A tryptophan at the very end of the chain stands out in the site addressed here, a patch of mostly loops on a DUF2141 domain-containing protein from a Flavobacteriaceae bacterium. The binder is a nanobody, numbered sequentially along its chain rather than by an antibody scheme. Every structure and binding outcome described here is computed, not measured.

Target sequence: MIRRVLPLIAFFTFSFSSYAQHTLRVEISGARDLIGEMSVAIYNQKDAFLDFKKVYKAKTQKVYNATNLLSFTNLEPGEYAIAVFHDANVNQKLDKNFLGIPKEALGFSIGKMKAFGPPTFEECKFVLDENKTIKIELSKW

Starting nanobody: DVQLVESGGGLVQPGGSLRLSCAASESISSIILMAWYRQGPGEQRELVAVILLFGRTIYADSVKGRFTISRDNAKNMVYLLMSNLRPEDTAVYYCNRLRGGPWGQGTQVTVSS

Predicted starting complex, target first:
């Protein structure tokens, strides 16, 4: 007498918290000095806006061109604002006649620098619900 | 989040000078933009001067050439040097990092003969 034992197939269900992750490309135009560094900061908190210590994610790269591209991968869906800071003071010549005039610029997602102040987080925010490209122009003040 | 305490105001004659100070409760070395605002009697608060992280400055037309904003990131201080003061500069002056609150108590500047 042969007893057939059926194998017990245990279905192991993985609960994926399947939040799609997105790529955000940031195209930055209007760098006037092709020197220094471009810092791109992503914020997801109103009270953190324009504080480099409180960024959600950030990248810094050297500036070689008037137009710069940076990408952020693996971002969760949500509301974000982007601020860009160009510090063109790095690598200035050591010339005694140069008075060290500050060369720095700001740019924002969607919002624009107003005559007397930066845009708010709310004015800059966008929804990231798919792969997205955000174009940012550096401020001329 | 960052507390800001303004000081250095006072009574001054027209043509006089004052230096306002703004002490921050925590580091401002990562804060891209700091500003001075003012509110005159019966007026809305208006932006006076802005300074970016490494010293680029922007001024309201009414104060250009008379006021100088500066920041000392190491000391967590922002300053407003006011020169050639006029009666219309009479206001409570506030330091802030962005438009909107919270606001400090401010410091009163009164320009009168």
């Amino acid at each position: 007498m042969i007893r057939r034992v059926l194998p017990l197939i245990a279905f192991f269900t993985f609960s994926f918290s399947s939040y799609a992750q997105h790529t955000l490309r940031v195209e930055i135009s209007g760098a006037r000095d092709l020197i220094g560094e471009m810092s791109v900061a992503i914020y997801n908190q109103k009270d953190a806006f324009l504080d480099f210590k409180k960024v959600y994610k950030a990248k810094t790269q050297k500036v070689y061109n008037a137009t710069n591209l940076l990408s952020f991968t693996n971002l969760e869906p949500g509301e974000y604002a982007i601020a860009v800071f160009h510090d063109a003071n790095v690598n200035q010549k050591l010339d005694k006649n140069f008075l060290g005039i500050p060369k720095e610029a700001l740019g924002f997602s969607i919002g624009k620098m107003k005559a007397f102040g930066p845009p708010t987080f709310e004015e800059c925010k966008f929804v990231l619900d798919e792969n997205k490209t955000i174009k940012i122009e550096l401020s001329k003040w | 989040d960052v507390q800001l305490v303004e000081s250095g105001g006072g009574l001054v004659q027209p043509g006089g000078s004052l230096r306002l100070s703004c002490a921050a409760s925590e580091s401002i070395s990562s804060i891209i933009l700091m500003a001075w605002y003012r509110q005159g009697p019966g007026e809305q608060r208006e932006l006076v001067a802005v300074i970016l992280l490494f010293g680029r400055t922007i001024y309201a037309d009414s104060v250009k050439g008379r006021f100088t904003i500066s920041r000392d990131n190491a000391k967590n201080m922002v300053y407003l040097l006011m020169s050639n003061l006029r009666p219309e500069d009479t206001a409570v002056y506030y330091c802030n990092r962005l438009r909107g609150g919270p606001w400090g108590q401010g410091t009163q500047v009164t320009v009168s003969s």

At the start, the binder's CDR1 pairs its backbone with target L50 and F52, CDR2 lies against target F85, E104 and the terminal W141, and CDR3 reaches target F49, D51 and P118. Each round mutates the baseline, the best design so far. Mutated residues are always the binder's, and the residues they contact are the target's.

Round 1 combines G55→Y in CDR2 with R99→N in CDR3. G55 makes a backbone hydrogen bond to E104, while R99 bonds to the backbone of P118 and sits near the like-charged K114. The variant is predicted to bind worse, and no reliable pose emerges. Tyrosine may not accept a backbone shape that glycine allows, but the two effects cannot be separated.

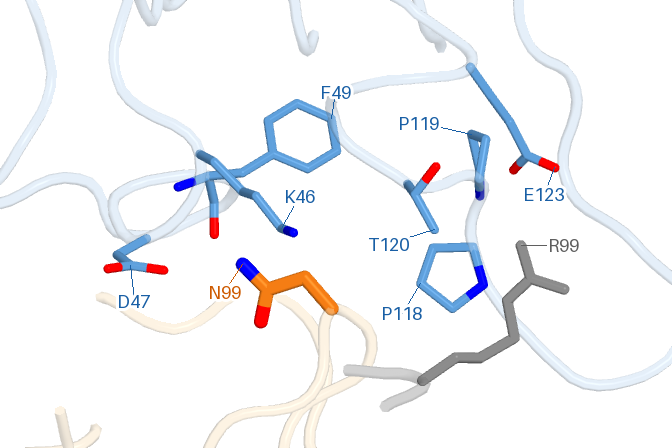
R99→N near target F49, P118 and T120, overlaid on the baseline pose, with the old side chain gray, the new one orange and target residues blue. Throughout, dashed lines are the polar contacts of just the one model drawn; the text follows the consensus of the predictions, so the two can differ.

Round 2 tests I32→L and R99→I. In CDR1, I32 pairs its backbone with L50 and rests against L50, F52, F85 and L106. Predicted binding is weaker. The complex is too uncertain to show whether the reshaped side chain at 32 or the change at 99 is responsible.

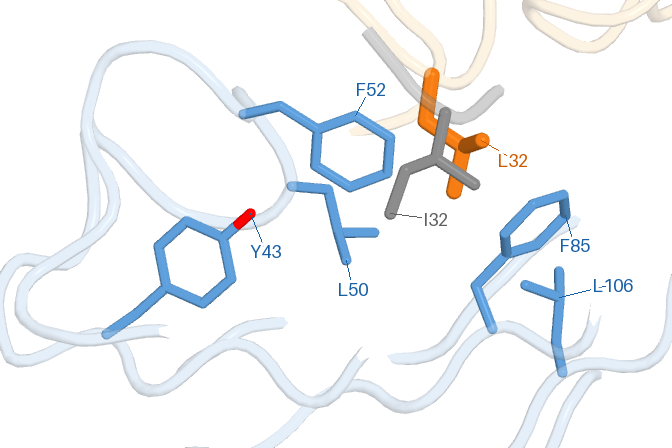
I32→L among target L50, F52, F85 and L106.

In round 3, S30→Y accompanies L53→D. S30 hydrogen-bonds to D51, pairs its backbone with F52 and touches K53, while L53 in CDR2 leans on F52 and F85. The result is a predicted loss, without a dependable pose. A carboxylate probably suits those aromatic rings poorly, and tyrosine may be too long to replace serine's hydrogen bond.

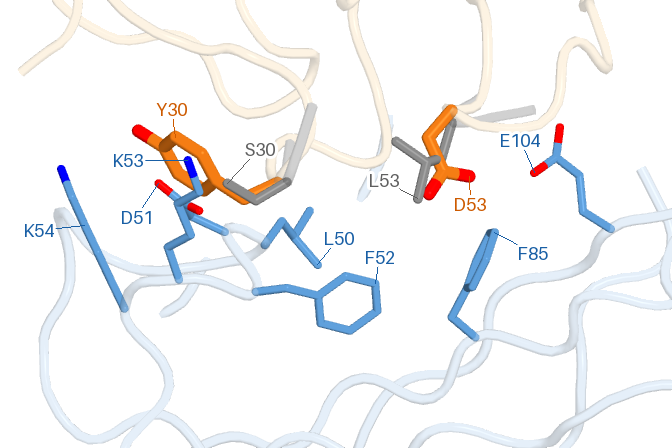
S30→Y and L53→D near target D51, F52 and F85, overlaid on the baseline pose.

Round 4 introduces R56→Y and R99→W. R56 in CDR2 bonds to the backbone of E104 and lies against E104 and W141. The pair is predicted to diminish binding, and the binder's placement becomes uncertain. Both arginines bonded to target backbone, which stiff aromatic side chains may be unable to do from here.

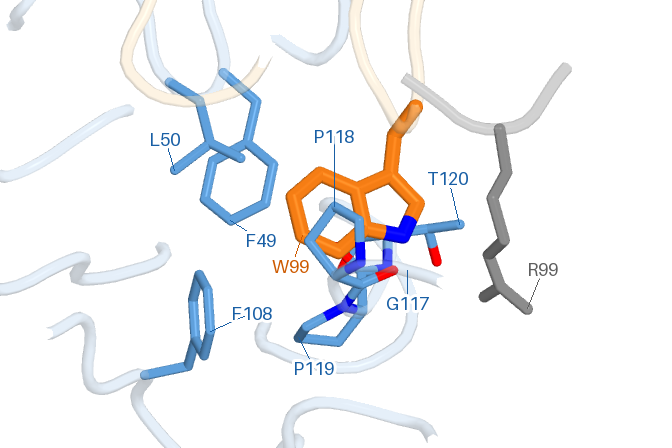
R99→W near target F49, P118 and P119, overlaid on the baseline pose.

Round 5 makes the single mutation F54→P in CDR2, where F54 contacts F85, D87 and E104 and forms a backbone hydrogen bond to E104. This design is predicted to bind worse and has no trustworthy pose. Proline removes both the aromatic ring and the backbone NH, either of which might matter in this setting.

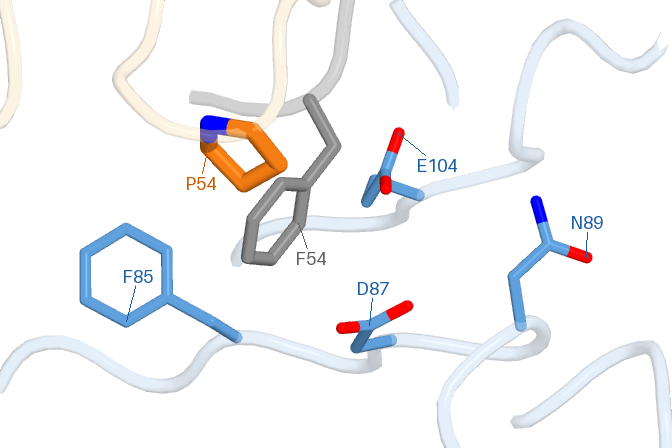
F54→P beside target F85, D87 and E104.

Round 6 pairs L52→P with Y59→D, both in CDR2. L52 sits against E104, L106 and W141, whereas Y59 has no lasting target contact. Predicted binding is weaker, with the docking unresolved. Proline could distort the loop and give up leucine's nonpolar contacts, though the added charge may also contribute.

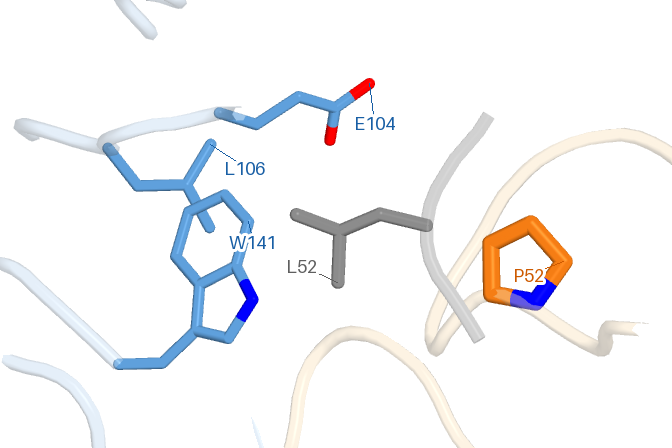
L52→P facing target E104, L106 and W141.

Round 7 brings L33→Y and R99→F. L33, in CDR1, touches L106 and P118. A predicted loss follows, and no convincing complex forms. Tyrosine's hydroxyl may be unwelcome on this nonpolar patch, or the ring at 99 may be the obstacle.

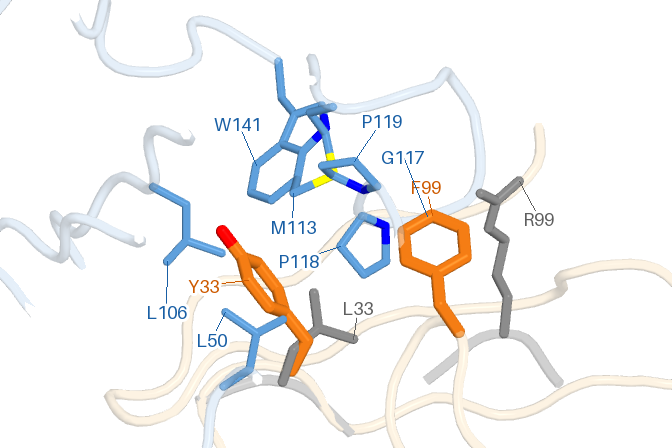
L33→Y and R99→F near target L106, P118 and W141, overlaid on the baseline pose.

In round 8, L52→N and R56→N replace two residues that both lie against E104 and W141. Together they are predicted to diminish binding, leaving the pose in doubt. Short, polar asparagines would plausibly cover the tryptophan less well.

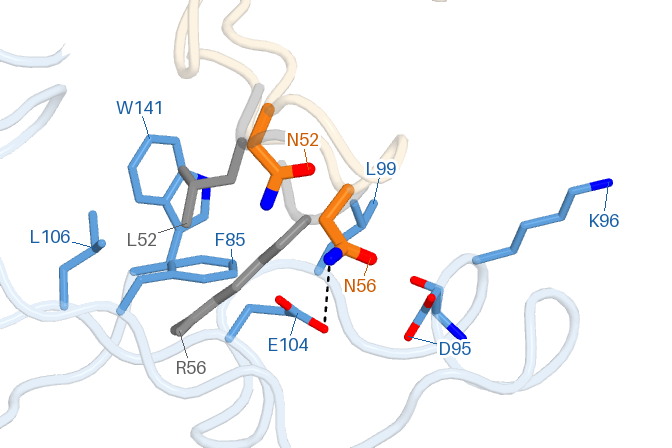
L52→N and R56→N near target E104, L106 and W141.

Round 9 tries S30→D and L53→W, changing the serine bonded to D51 and the leucine against F52 and F85. The variant is predicted to bind worse, and its position cannot be fixed. Aspartate would likely repel D51, and tryptophan may crowd the phenylalanines.

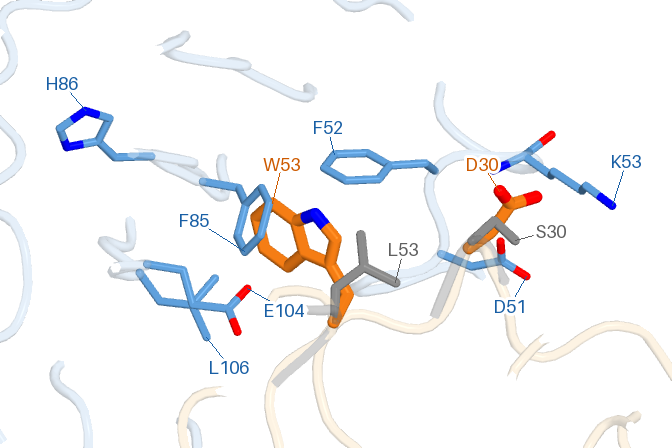
S30→D and L53→W near target D51, F52 and F85, overlaid on the baseline pose.

Round 10 combines L33→F with I58→K. L33 touches L106 and P118, and I58 in CDR2 rests on W141. The pair is predicted to boost binding and enters the baseline. F33 keeps leucine's partners and adds L50, M113 and W141, while K58 stays on W141 and bonds to the backbone of A115. Binder V50 also reaches W141, although binder I32 and L52 leave L106. A ring without a hydroxyl may fill the nonpolar patch better, and lysine offers both a hydrocarbon stem and a bonding tip, but neither mutation is tested alone.

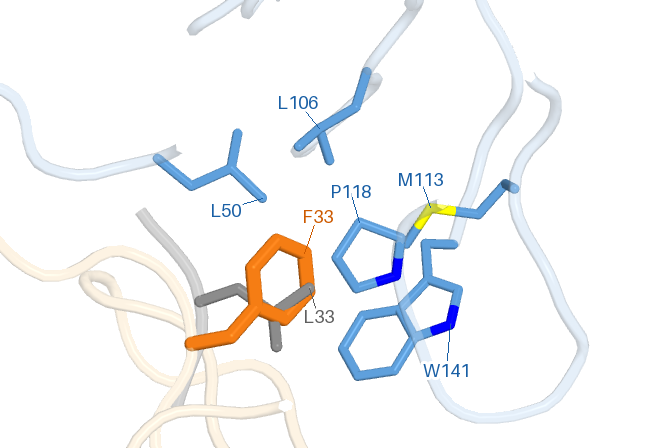
L33→F among target L50, L106, M113, P118 and W141.

Round 11 tests S29→P in CDR1 with L53→Q. S29 only grazes K53, and L53 rests on F52. Predicted binding is much weaker, with no credible pose. Proline may disturb the neighboring backbone pairing. Every replacement of L53 has also come in a losing pair, which suggests, without proving, that leucine suits F52.

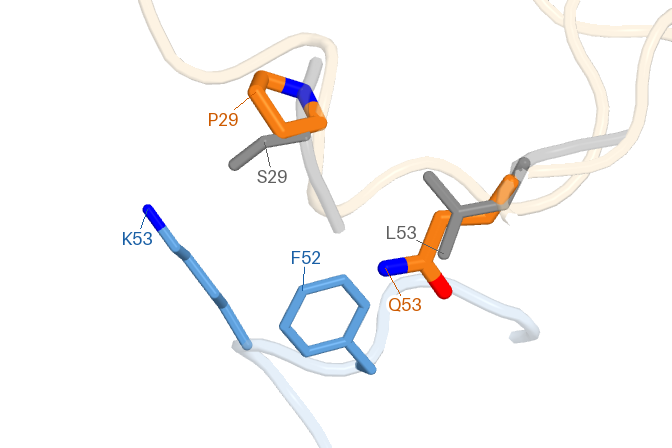
S29→P and L53→Q near target F52 and K53.

Round 12 joins I32→E to F54→P. In this baseline, I32 pairs its backbone with L50 and touches L50 and F52, while F54 rests on F85. The outcome is a predicted gain, and both mutations are carried forward. E32 keeps the backbone pairing, lies against L50 and F85, and forms a salt bridge with K103. P54 settles on the target loop at G100, I101 and P102, while binder L52 touches K103 and binder L53 makes a backbone hydrogen bond to it. Since the same proline lost in round 5, its value appears to depend on E32, the round 10 mutations, or both.

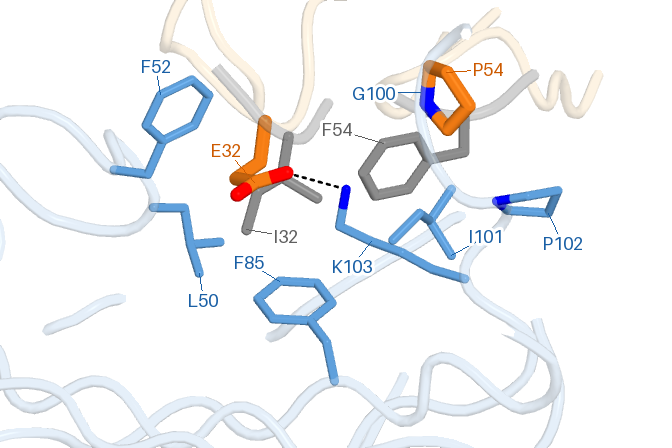
I32→E and F54→P with target L50, F85 and the G100 to K103 loop.

Round 13 makes R99→G alone. R99 now touches K114 and T120 and still bonds to the backbone of P118. The design is predicted to bind better and becomes the baseline. G99 makes no lasting contact, so the benefit may come from removing positive charge near K114 or from easing crowding. Earlier replacements also removed that charge, but they were larger and came with other mutations.

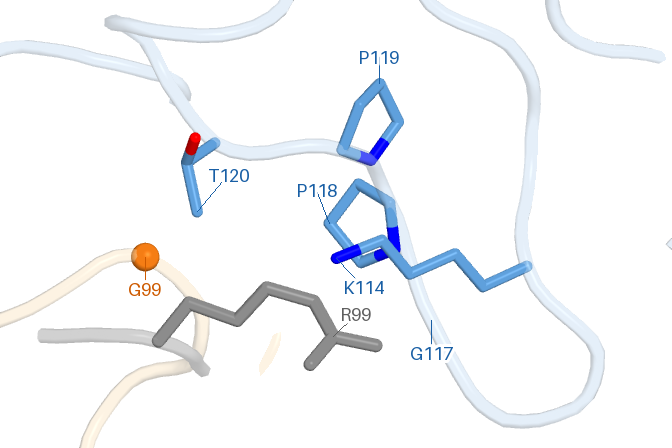
R99→G near target K114, P118 and T120.

Round 14 applies P54→F to the proline lying on G100, I101 and P102. This is predicted to diminish binding sharply. F54 merely brushes E104, and both the salt bridge from binder E32 and the backbone bond from binder L53 to K103 disappear. In this background, proline seems to hold CDR2 in a shape that fits the target loop.

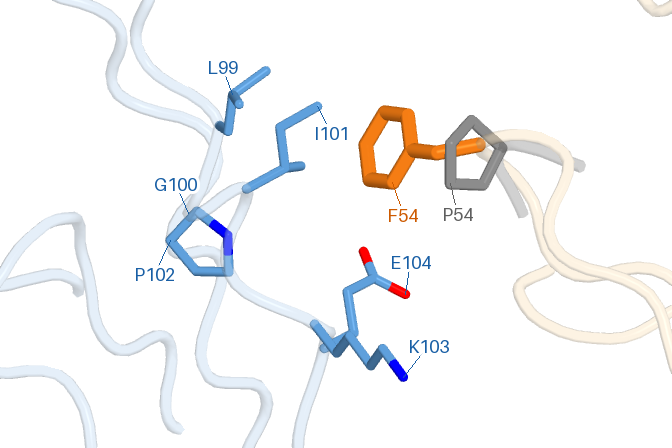
P54→F beside the target stretch from L99 to E104.

Round 15 changes the same loop-contacting proline by P54→T. The predicted loss is large. T54 scarcely reaches E104, and binder L53 again loses its bond to K103. Small size is apparently not enough, which points to proline's ring and constrained backbone.

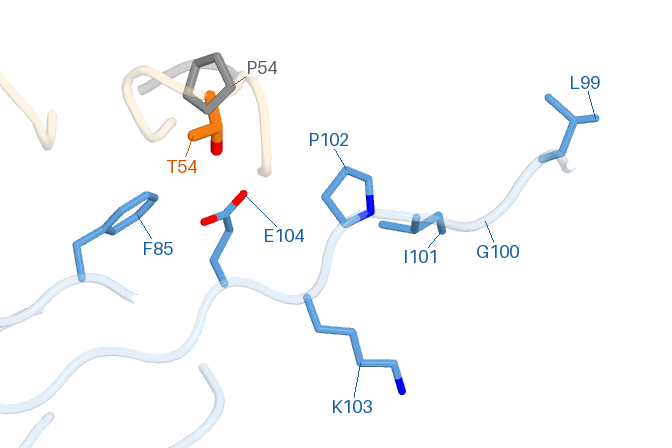
P54→T near target F85 and residues L99 to E104.

Round 16 combines S29→T, L52→Q and K58→S. S29 lightly touches F52 and K53, L52 contacts K103, L106 and W141, and K58 rests on W141 while bonding to the backbone of A115. The variant is predicted to bind far worse. T29 only skims F52, and S58 touches F116 and W141 and bonds to the backbone of F116. Q52 retains only W141, and the bond from binder L53 to K103 is gone. Losing leucine is a plausible cause, consistent with rounds 6 and 8, but it is not isolated.

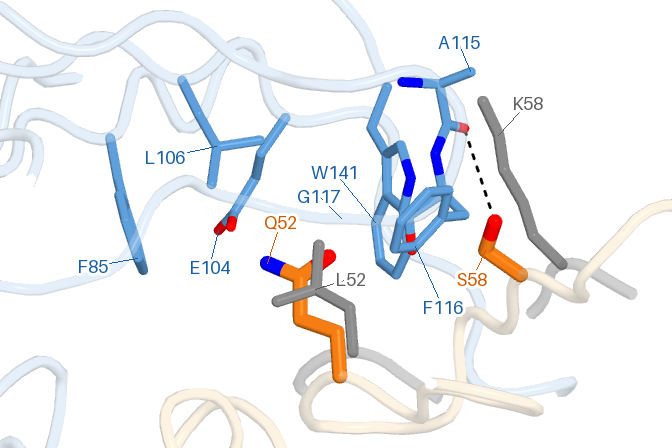
L52→Q and K58→S near target L106, A115, F116 and W141.

Round 17 introduces I31→M in CDR1, Y59→R and G99→S. I31 lies against D51, Y59 grazes F116, and G99 has no stable partner. Predicted binding is stronger, and all three are kept. The new residues make only glancing contacts: M31 with L50 and D51, R59 with F116, and S99 with T120. Binder A60 gains F116, while binder F33 loses L106 and M113. These contacts do not explain the gain.

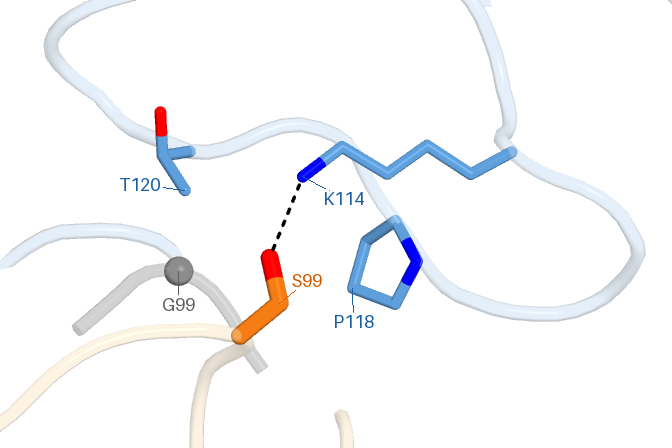
G99→S near target K114, P118 and T120, with the previous binder overlaid on the new pose.

The round 17 design is the best overall. It has a confidently modelled interface and is predicted to bind far better than the start, from which it differs by I31→M, I32→E, L33→F, F54→P, I58→K, Y59→R and R99→S.

Final nanobody: DVQLVESGGGLVQPGGSLRLSCAASESISSMEFMAWYRQGPGEQRELVAVILLPGRTKRADSVKGRFTISRDNAKNMVYLLMSNLRPEDTAVYYCNRLSGGPWGQGTQVTVSS

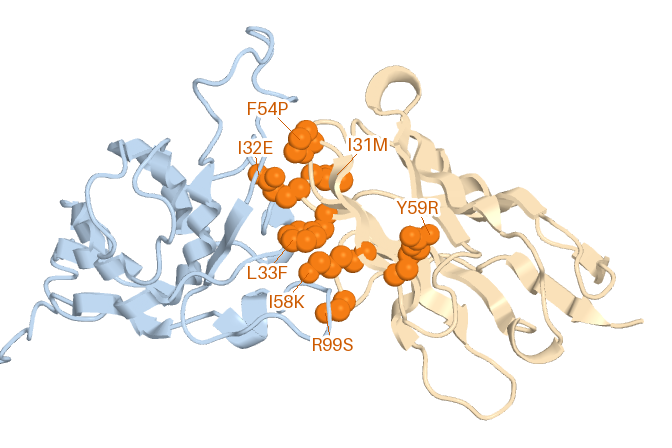
The final complex, with the target pale blue, the binder pale orange and side chains that differ from the start as orange spheres.

On this target, the predictions favor a CDR1 whose backbone pairs with target L50 and F52, with serine at binder position 30 bonding to target D51. They favor phenylalanine at 33 against target L50, P118 and W141, and glutamate at 32 to meet target K103, although each arrives with a partner mutation. In CDR2, the preferred arrangement has leucines at 52 and 53 and long basic side chains at 56 and 58, together covering target F52, K103, F116 and W141. Binder L47, V50 and A60 add nonpolar contact with target F116, and binder R97 bonds to the backbone of target D47 and F49.

The clearest single-position evidence favors proline at binder position 54 against target G100 to P102, once E32, F33 and K58 are present, and a small, uncharged residue at 99 near target K114. The predictions argue against reversing either choice. Less firmly, because these mutations come in combinations, they discourage polar residues or proline at 52, polar or bulky residues at 53, acidic or large residues at 30, and bulky hydrophobic residues at 99.